# Varying a nanobody against an HxlR-type helix-turn-helix protein

The target is an HTH hxlR-type domain-containing protein from Alphaproteobacteria, possibly one domain of a longer chain. The binder is a 118-residue nanobody.

Target sequence: MTSTWGVLTLIALKSGTLRFSELRRKVNGVSERMLTQTLQQLEGDRLLTRRSYPVVPPHVEYTLTDLGHEAAAHVECLANWVEDHMPQLAAMPEQA

Starting nanobody: EVQLQASGGGLVQPGGSLRLSCAASGITLSDYFMSWYRQAPGKQREVVATILYGQPPAYQDSVEGRFTISRDMAKNTVYLQMNSLKPEDTAVYFCNALYDDNDDENYWGQGTQVTVSS

The two are predicted to dock like this:
């Protein structure tokens, strides 16, 4: 369902409709190929819509669905929890 | 493998006509914006016309009414009919297939020279 890139892409789209290049800039470190695959997966899961504009020059926009907004809220909550507890988690000794 | 093979350029007098062809392989035309771009000497490459399956084509203002983009799905080929050619239409013309504004799904054909001169 959701990869690391999928989580970050959903969170990036919470701000509204974005083009691919805007998403690429917001999802730091993602390759174009990985972002394309991620967007296709999220569209197939019905978490976003892809709208094509046959104008000059042509472009595409991505927008979260209602379900996509729900998913984004949940994954952002989890990501924030992990970030808030990172010093605690890093300090815990691991058993061999 | 994706390949775009553009052809049909040449030398023509002002007011003349040319038809460019772009034969595509490795893609399904219906999934991509198919566009023609041109690049005049010393200028940036600019989009001239674009078409997406199921949608009307769109044109740069300077060519609207003179150029017509079309496609033949059976031949997997895109055309640019250029009528009433002017010297300012002189450029290398490129066929392009675009899924998104990303480089990995943005394919370019070889250029074909169009020269409009007396």
């Amino acid at each position: 369902m959701t990869s690391t890139w999928g989580v970050l892409t959903l969170i990036a789209l919470k701000s509204g409709t974005l083009r691919f290049s805007e998403l690429r800039r917001k999802v730091n470190g993602v390759s174009e190929r990985m972002l394309t695959q991620t967007l296709q997966q999220l569209e197939g899961d019905r978490l976003l819509t892809r709208r094509s504009y046959p104008v000059v020059p042509p472009h595409v926009e991505y927008t979260l669905t209602d379900l996509g907004h729900e998913a984004a809220a949940h994954v952002e909550c989890l990501a924030n929890w992990v970030e808030d507890h990172m010093p605690q988690l890093a300090a815990m000794p691991e058993q061999a | 493998e994706v390949q775009l093979q553009a052809s049909g350029g040449g030398l023509v007098q002002p007011g003349g006509s040319l038809r460019l062809s772009c034969a595509a392989s490795g893609i399904t035309l219906s999934d991509y914006f198919m566009s023609w771009y041109r690049q005049a000497p010393g200028k940036q490459r600019e989009v001239v016309a674009t078409i997406l399956y199921g949608q009307p084509p769109a044109y740069q203002d300077s060519v609207e009414g003179r150029f017509t983009i079309s496609r033949d799905m059976a031949k997997n080929t895109v055309y640019l009919q250029m009528n009433s050619l002017k010297p300012e239409d002189t450029a290398v013309y490129f066929c392009n297939a675009l899924y998104d504004d990303n480089d990995d799904e943005n394919y370019w054909g070889q250029g074909t020279q169009v020269t409009v001169s007396s």

The starting site has two parts. The target's strands and loop from Arg50 to Tyr62 meet the nanobody's CDR1, CDR2, framework and part of CDR3. The rest of CDR3 reaches helices carrying target Phe20, Ser21, Glu32 and Thr36.

All structures and outcomes here are computed, and none is measured. Numbering runs sequentially along each chain, without an antibody scheme. Substitutions are always in the nanobody, and each variant is built on and compared with the current lead, initially the starting design.

Variant 1. With Ala58→Val in CDR2, the nanobody is predicted to associate less readily than the current lead. Alanine rests against target Val55, while the valine variant has no reliable pose. A branched side chain may be too large here.

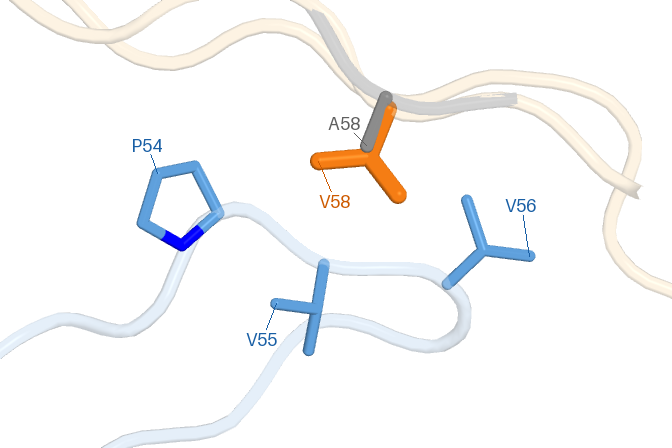
Ala58→Val near target Pro54, Val55 and Val56, with the old side chain gray, the new one orange and target residues blue. Each close-up shows one of several predicted models, with close polar atoms joined by dashes; the text counts only contacts that most of the models share.

Variant 2. Asp104→Leu in CDR3 performs better in the prediction. Aspartate makes a backbone hydrogen bond to target Glu32, but also brings two negative charges together. Leucine gives up that bond and packs against target Glu32 and Arg33. Relief of the repulsion probably helps, and this variant becomes the current lead.

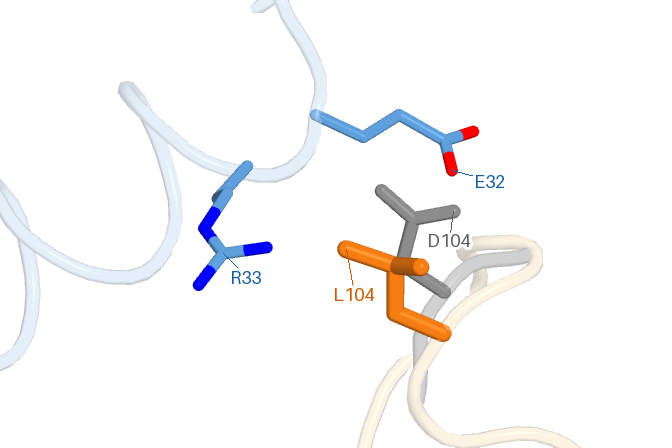
Asp104→Leu beside target Glu32 and Arg33.

Variant 3. Swap in Phe33→Tyr and Ser35→Arg in CDR1, with Asn102→Asp in CDR3, and predicted binding becomes far weaker. In the lead, Phe33 lies against the target's strands and loop, Ser35 grazes target Pro58, and Asn102 contacts target Phe20 and Glu32. No credible pose emerges. A new negative charge near that glutamate could contribute, but the three effects cannot be separated.

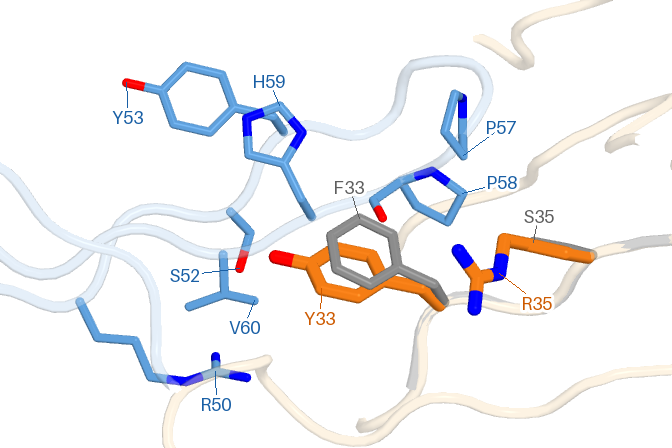
Phe33→Tyr and Ser35→Arg near target Ser52, Tyr53, Pro58 and His59.

Variant 4. The Phe33→Met variant is expected to associate far less readily. The phenylalanine ring packs against target Ser52, Tyr53, Pro54, Pro58, His59 and Val60, and with methionine the model cannot place the binder confidently. A flexible chain, though hydrophobic, apparently cannot replace a broad, rigid ring.

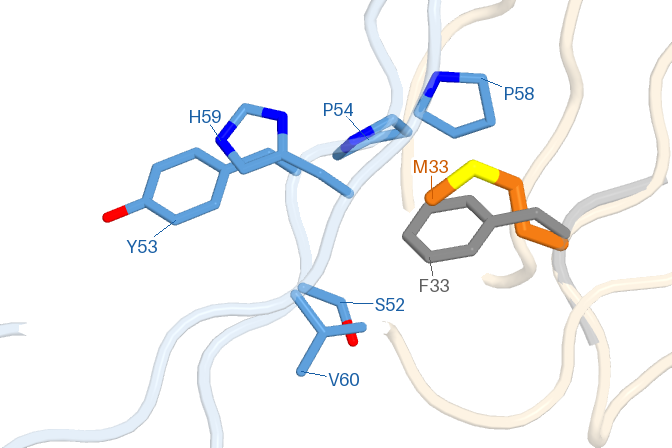
Phe33→Met among target Tyr53, Pro54, Pro58 and Val60.

Variant 5. Tyr99→Phe, Asp101→Asn and Asp103→Asn, all in CDR3, together perform far worse in the model. In the lead, these positions hydrogen-bond to target Arg50, Ser21 and Glu32 respectively, the first and last through the backbone. Removing a hydroxyl and two charges looks conservative, yet leaves no dependable pose to show which loss matters.

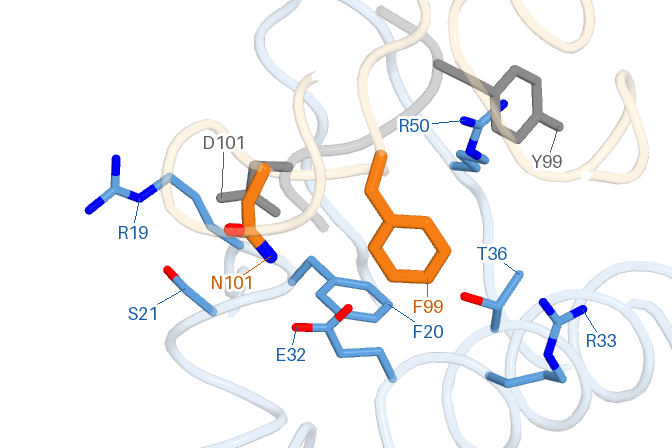
Asp101→Asn and Tyr99→Phe near target Ser21 and Arg50.

Variant 6. Introduce Asp100→Gly, Asn102→Gly and Leu104→Asp, and the result is a far weaker predicted binder with no settled pose. The glycines remove side chains that pack on target Phe20, including Asp100, which also hydrogen-bonds to target Tyr62. They may loosen CDR3 too, while Asp104 restores a negative charge at a position that faces target Glu32.

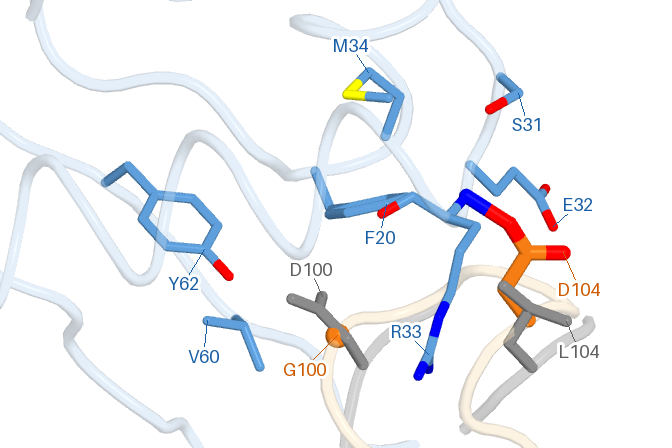
Asp100→Gly and Leu104→Asp near target Phe20, Glu32 and Tyr62.

Variant 7. With Leu52→Ile in CDR2, computed association is far poorer. Leucine only brushes target Ser52 and Pro54, and the isoleucine variant cannot be placed reliably. Such light contacts do not explain so large an effect.

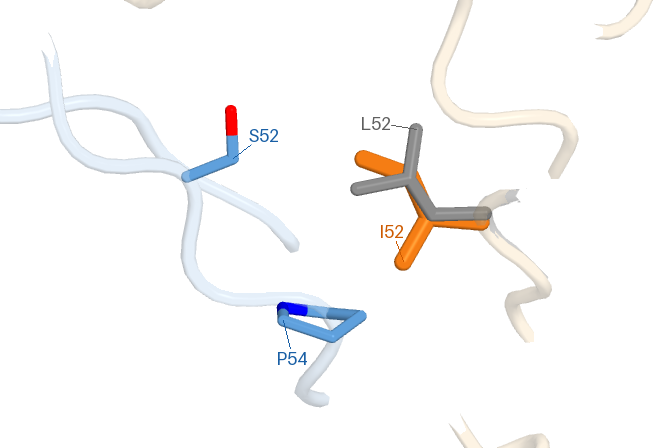
Leu52→Ile beside target Ser52 and Pro54.

Variant 8. The combination of Tyr99→Phe, Asp101→Glu and Leu104→Glu is predicted to perform far worse. Its pose is uncertain, so the fate of the lead's hydrogen bonds to target Arg50 and Ser21 is unknown. Glu104 could revive the repulsion with target Glu32, although this variant does not isolate it.

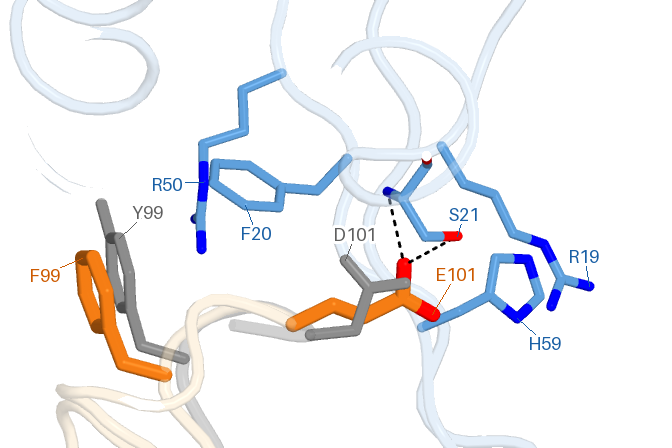
Asp101→Glu and Tyr99→Phe near target Ser21 and Arg50.

Variant 9. Swap in Asp101→Trp and the nanobody ends up a stronger predicted binder. Aspartate hydrogen-bonds to target Ser21. Tryptophan lies elsewhere, against target Leu39, Gln40, Glu43, Arg50 and Tyr62, with a backbone hydrogen bond to that tyrosine. Its large ring probably buries much more surface.

Its neighbours shift too. Tyr99 releases target Arg50, while Asp100 gains a salt bridge and backbone hydrogen bond to that arginine, plus a hydrogen bond to target Ser52. This variant becomes the current lead.

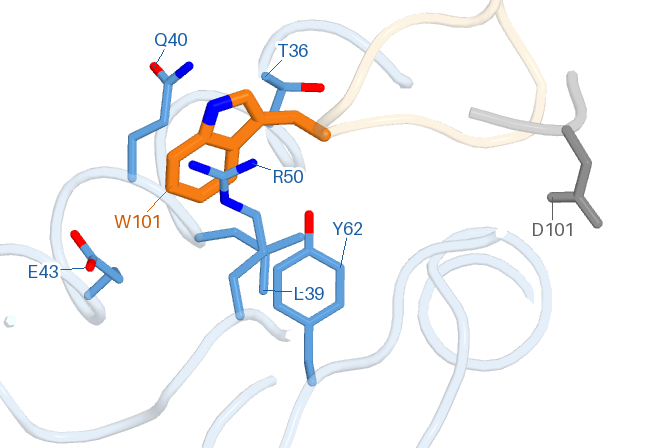
Asp101→Trp among target Leu39, Gln40, Glu43, Arg50 and Tyr62.

Variant 10. Carrying Leu98→Pro, Asp103→Gly and Leu104→Tyr in CDR3, the nanobody is modelled to associate far less readily. In the current lead, Leu98 touches target Pro58, Asp103 forms a salt bridge with target Arg19, and Leu104 packs on target Phe20, Ser21 and Glu32. No convincing pose is found. Proline's backbone constraint, the lost charge and tyrosine's bulk are all plausible causes.

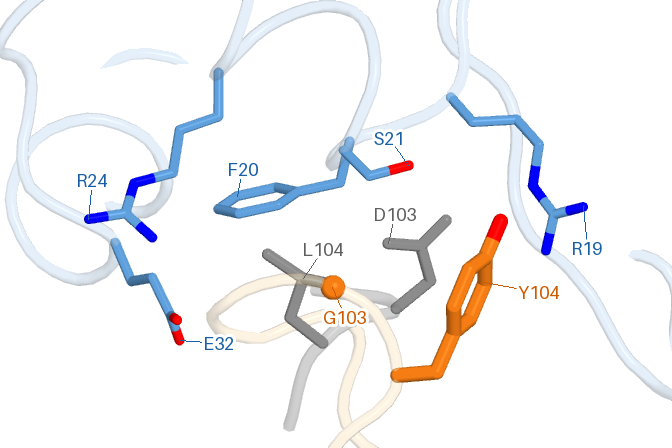
Leu104→Tyr and Asp103→Gly near target Arg19, Phe20 and Glu32.

Variant 11. Asp100→Asn performs on par with the current lead in the prediction. The amide replaces the salt bridge to target Arg50 with a hydrogen bond, keeping the backbone bond to that residue and the bond to target Ser52. Hydrogen bonding thus seems to matter more than charge here. The lead is unchanged.

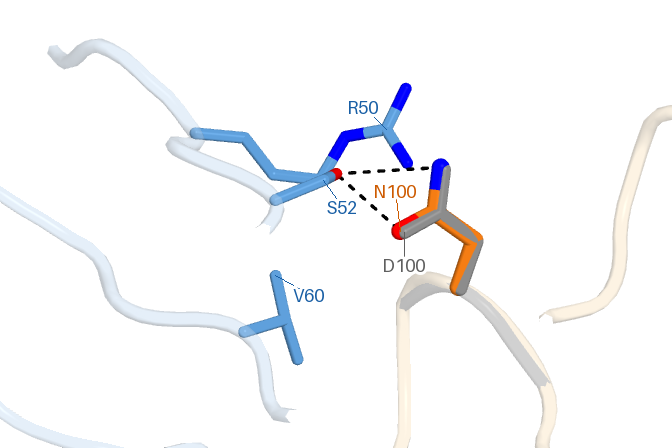
Asp100→Asn beside target Arg50 and Ser52.

Variant 12. Combine Leu98→Met, Asp100→Asn and Asp103→Glu, and predicted binding grows stronger. Methionine keeps the contact with target Pro58, and Asn100 bonds as in variant 11. Glu103 retains the salt bridge to target Arg19 but drops aspartate's hydrogen bond to the target Ser21 backbone. Nanobody Phe33 also trades target His59 for Val60.

Since Asp100→Asn alone is neutral, the gain presumably involves one of the other substitutions or the combination, though the contacts do not show how. All three pass into the new lead.

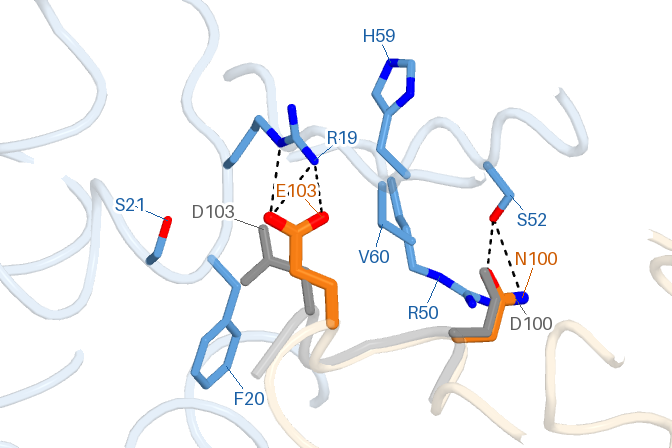
Asp100→Asn and Asp103→Glu near target Arg19, Arg50 and Ser52.

Variant 13. With Gln55→Glu in CDR2, Asn100→Tyr and Trp101→Ile, association is predicted to be far poorer. Position 55 still touches target Pro54. Tyr100 packs on target Arg50 but loses asparagine's hydrogen bonds. Ile101 keeps the backbone bond to target Tyr62, yet packs only on target Thr36 and Gln40. These two CDR3 losses are the likely causes, in unknown proportion.

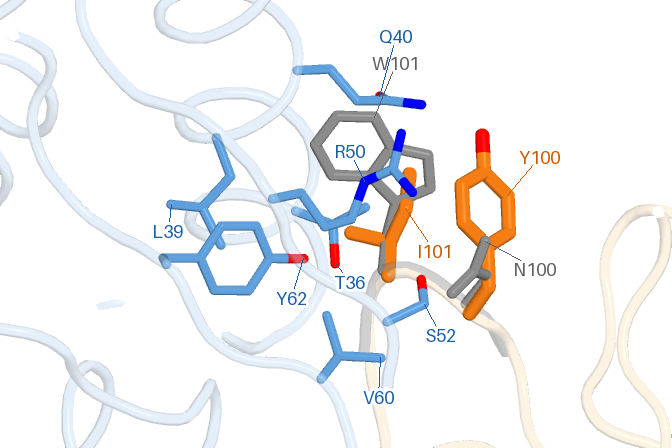
Trp101→Ile and Asn100→Tyr near target Thr36, Gln40, Arg50 and Tyr62.

Variant 14. Glu103→Trp performs far worse in the model and yields no trustworthy pose. Glutamate pairs with target Arg19, a salt bridge tryptophan cannot make. The lost charge, the added bulk or both may be responsible.

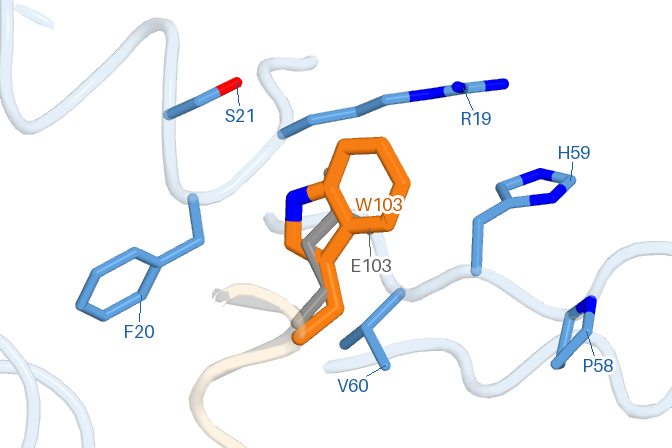
Glu103→Trp near target Arg19, Phe20 and Ser21.

Variant 15. Swap in Leu104→Trp and the binder is expected to be far weaker. Both side chains pack on target Phe20, Ser21 and Glu32, so the contacts alone give no explanation. The larger ring may fit this space poorly.

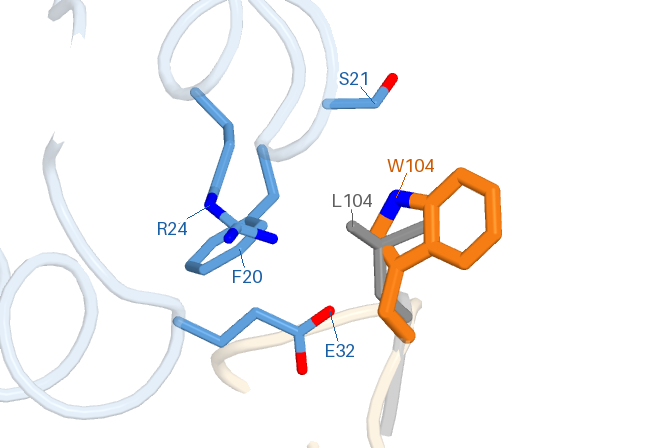
Leu104→Trp beside target Phe20, Ser21 and Glu32.

Variant 16. With Tyr59→Met in CDR2, the nanobody is predicted to associate about as readily as the current lead. Either residue only skims target Val56, which suggests a peripheral position. Nanobody Thr50 gains a hydrogen bond to the target Val55 backbone without evident benefit, and the lead keeps Tyr59.

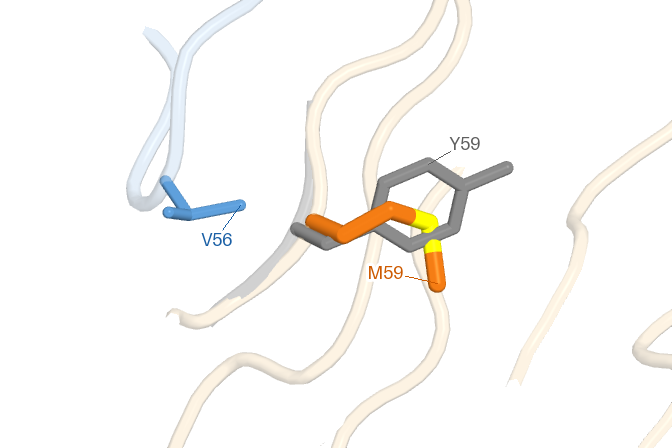
Tyr59→Met near target Val56.

Variant 17. Together, Phe33→Tyr, Asn100→Arg and Asn102→Asp give far worse computed performance and no assured pose. In the lead, Phe33 covers the target's strands and loop, while Asn100 and Asn102 hydrogen-bond to target Arg50 and Glu32 respectively. Each new charge would face a like charge, a plausible problem that this combination cannot confirm.

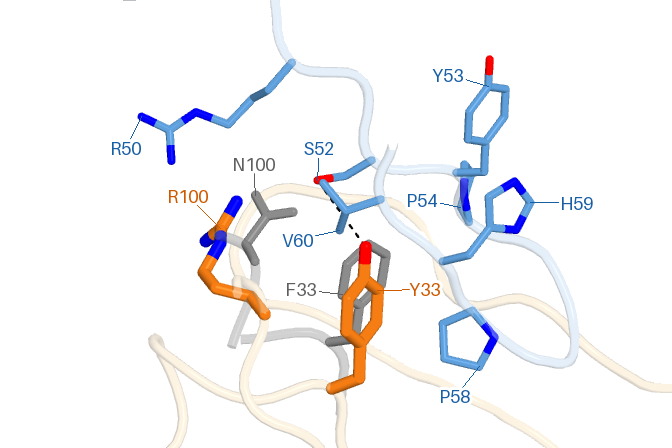
Phe33→Tyr and Asn100→Arg near target Arg50, Ser52, Pro54 and Pro58.

Variant 18. Introduce Leu104→Phe and the nanobody becomes a weaker predicted binder. The ring touches the same target residues as leucine, Phe20, Ser21 and Glu32, while nanobody Phe33 exchanges target Val60 for His59. The penalty is smaller than with tryptophan, consistent with limited room at position 104.

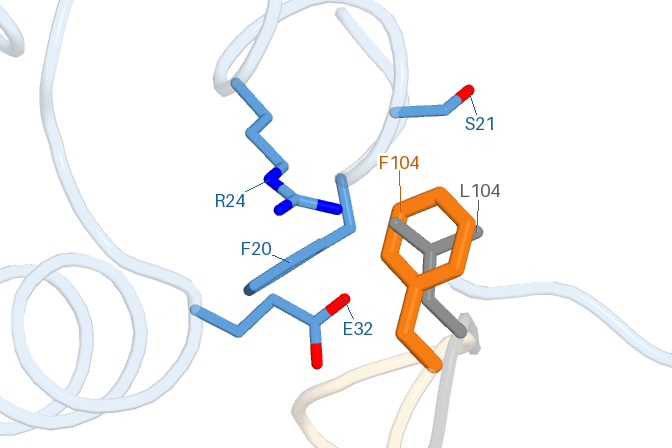
Leu104→Phe beside target Phe20, Ser21 and Glu32.

The best design overall is variant 12, which carries Leu98→Met, Asp100→Asn, Asp101→Trp, Asp103→Glu and Asp104→Leu, all in CDR3. It is predicted to bind far better than the starting nanobody, with moderate confidence in the modelled interface.

Final nanobody: EVQLQASGGGLVQPGGSLRLSCAASGITLSDYFMSWYRQAPGKQREVVATILYGQPPAYQDSVEGRFTISRDMAKNTVYLQMNSLKPEDTAVYFCNAMYNWNELENYWGQGTQVTVSS

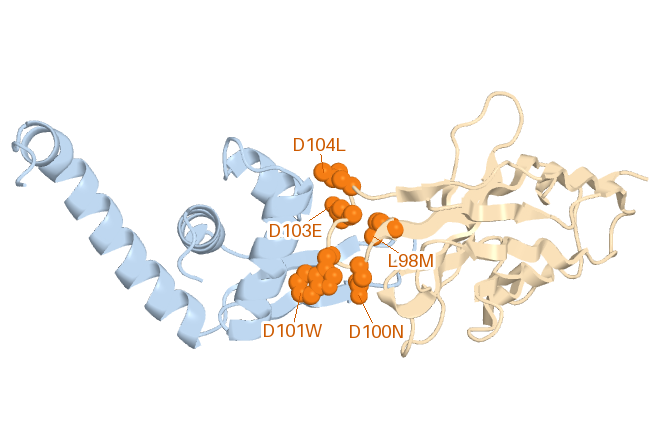
The final complex, with the target pale blue, the binder pale orange and side chains that differ from the start as orange spheres.

Against the target's strands and proline-rich loop, the predictions favor keeping nanobody Phe33, Leu52 and the small Ala58. In CDR3, they favor tryptophan at 101 to cover the patch between target Leu39 and Tyr62, and asparagine or aspartate at 100 to hydrogen-bond with target Arg50 and Ser52. They also favor an acidic residue at 103 opposite target Arg19, and leucine at 104 against target Phe20 and Glu32. Neutral Asn102 bonds to that glutamate, though it is never varied alone.

The predictions argue against replacing the Phe33 ring with a flexible chain, and against side chains that branch next to the backbone at 52 or 58. In CDR3, they disfavor negative charge at 104 near target Glu32, and bulky rings at 103 or 104.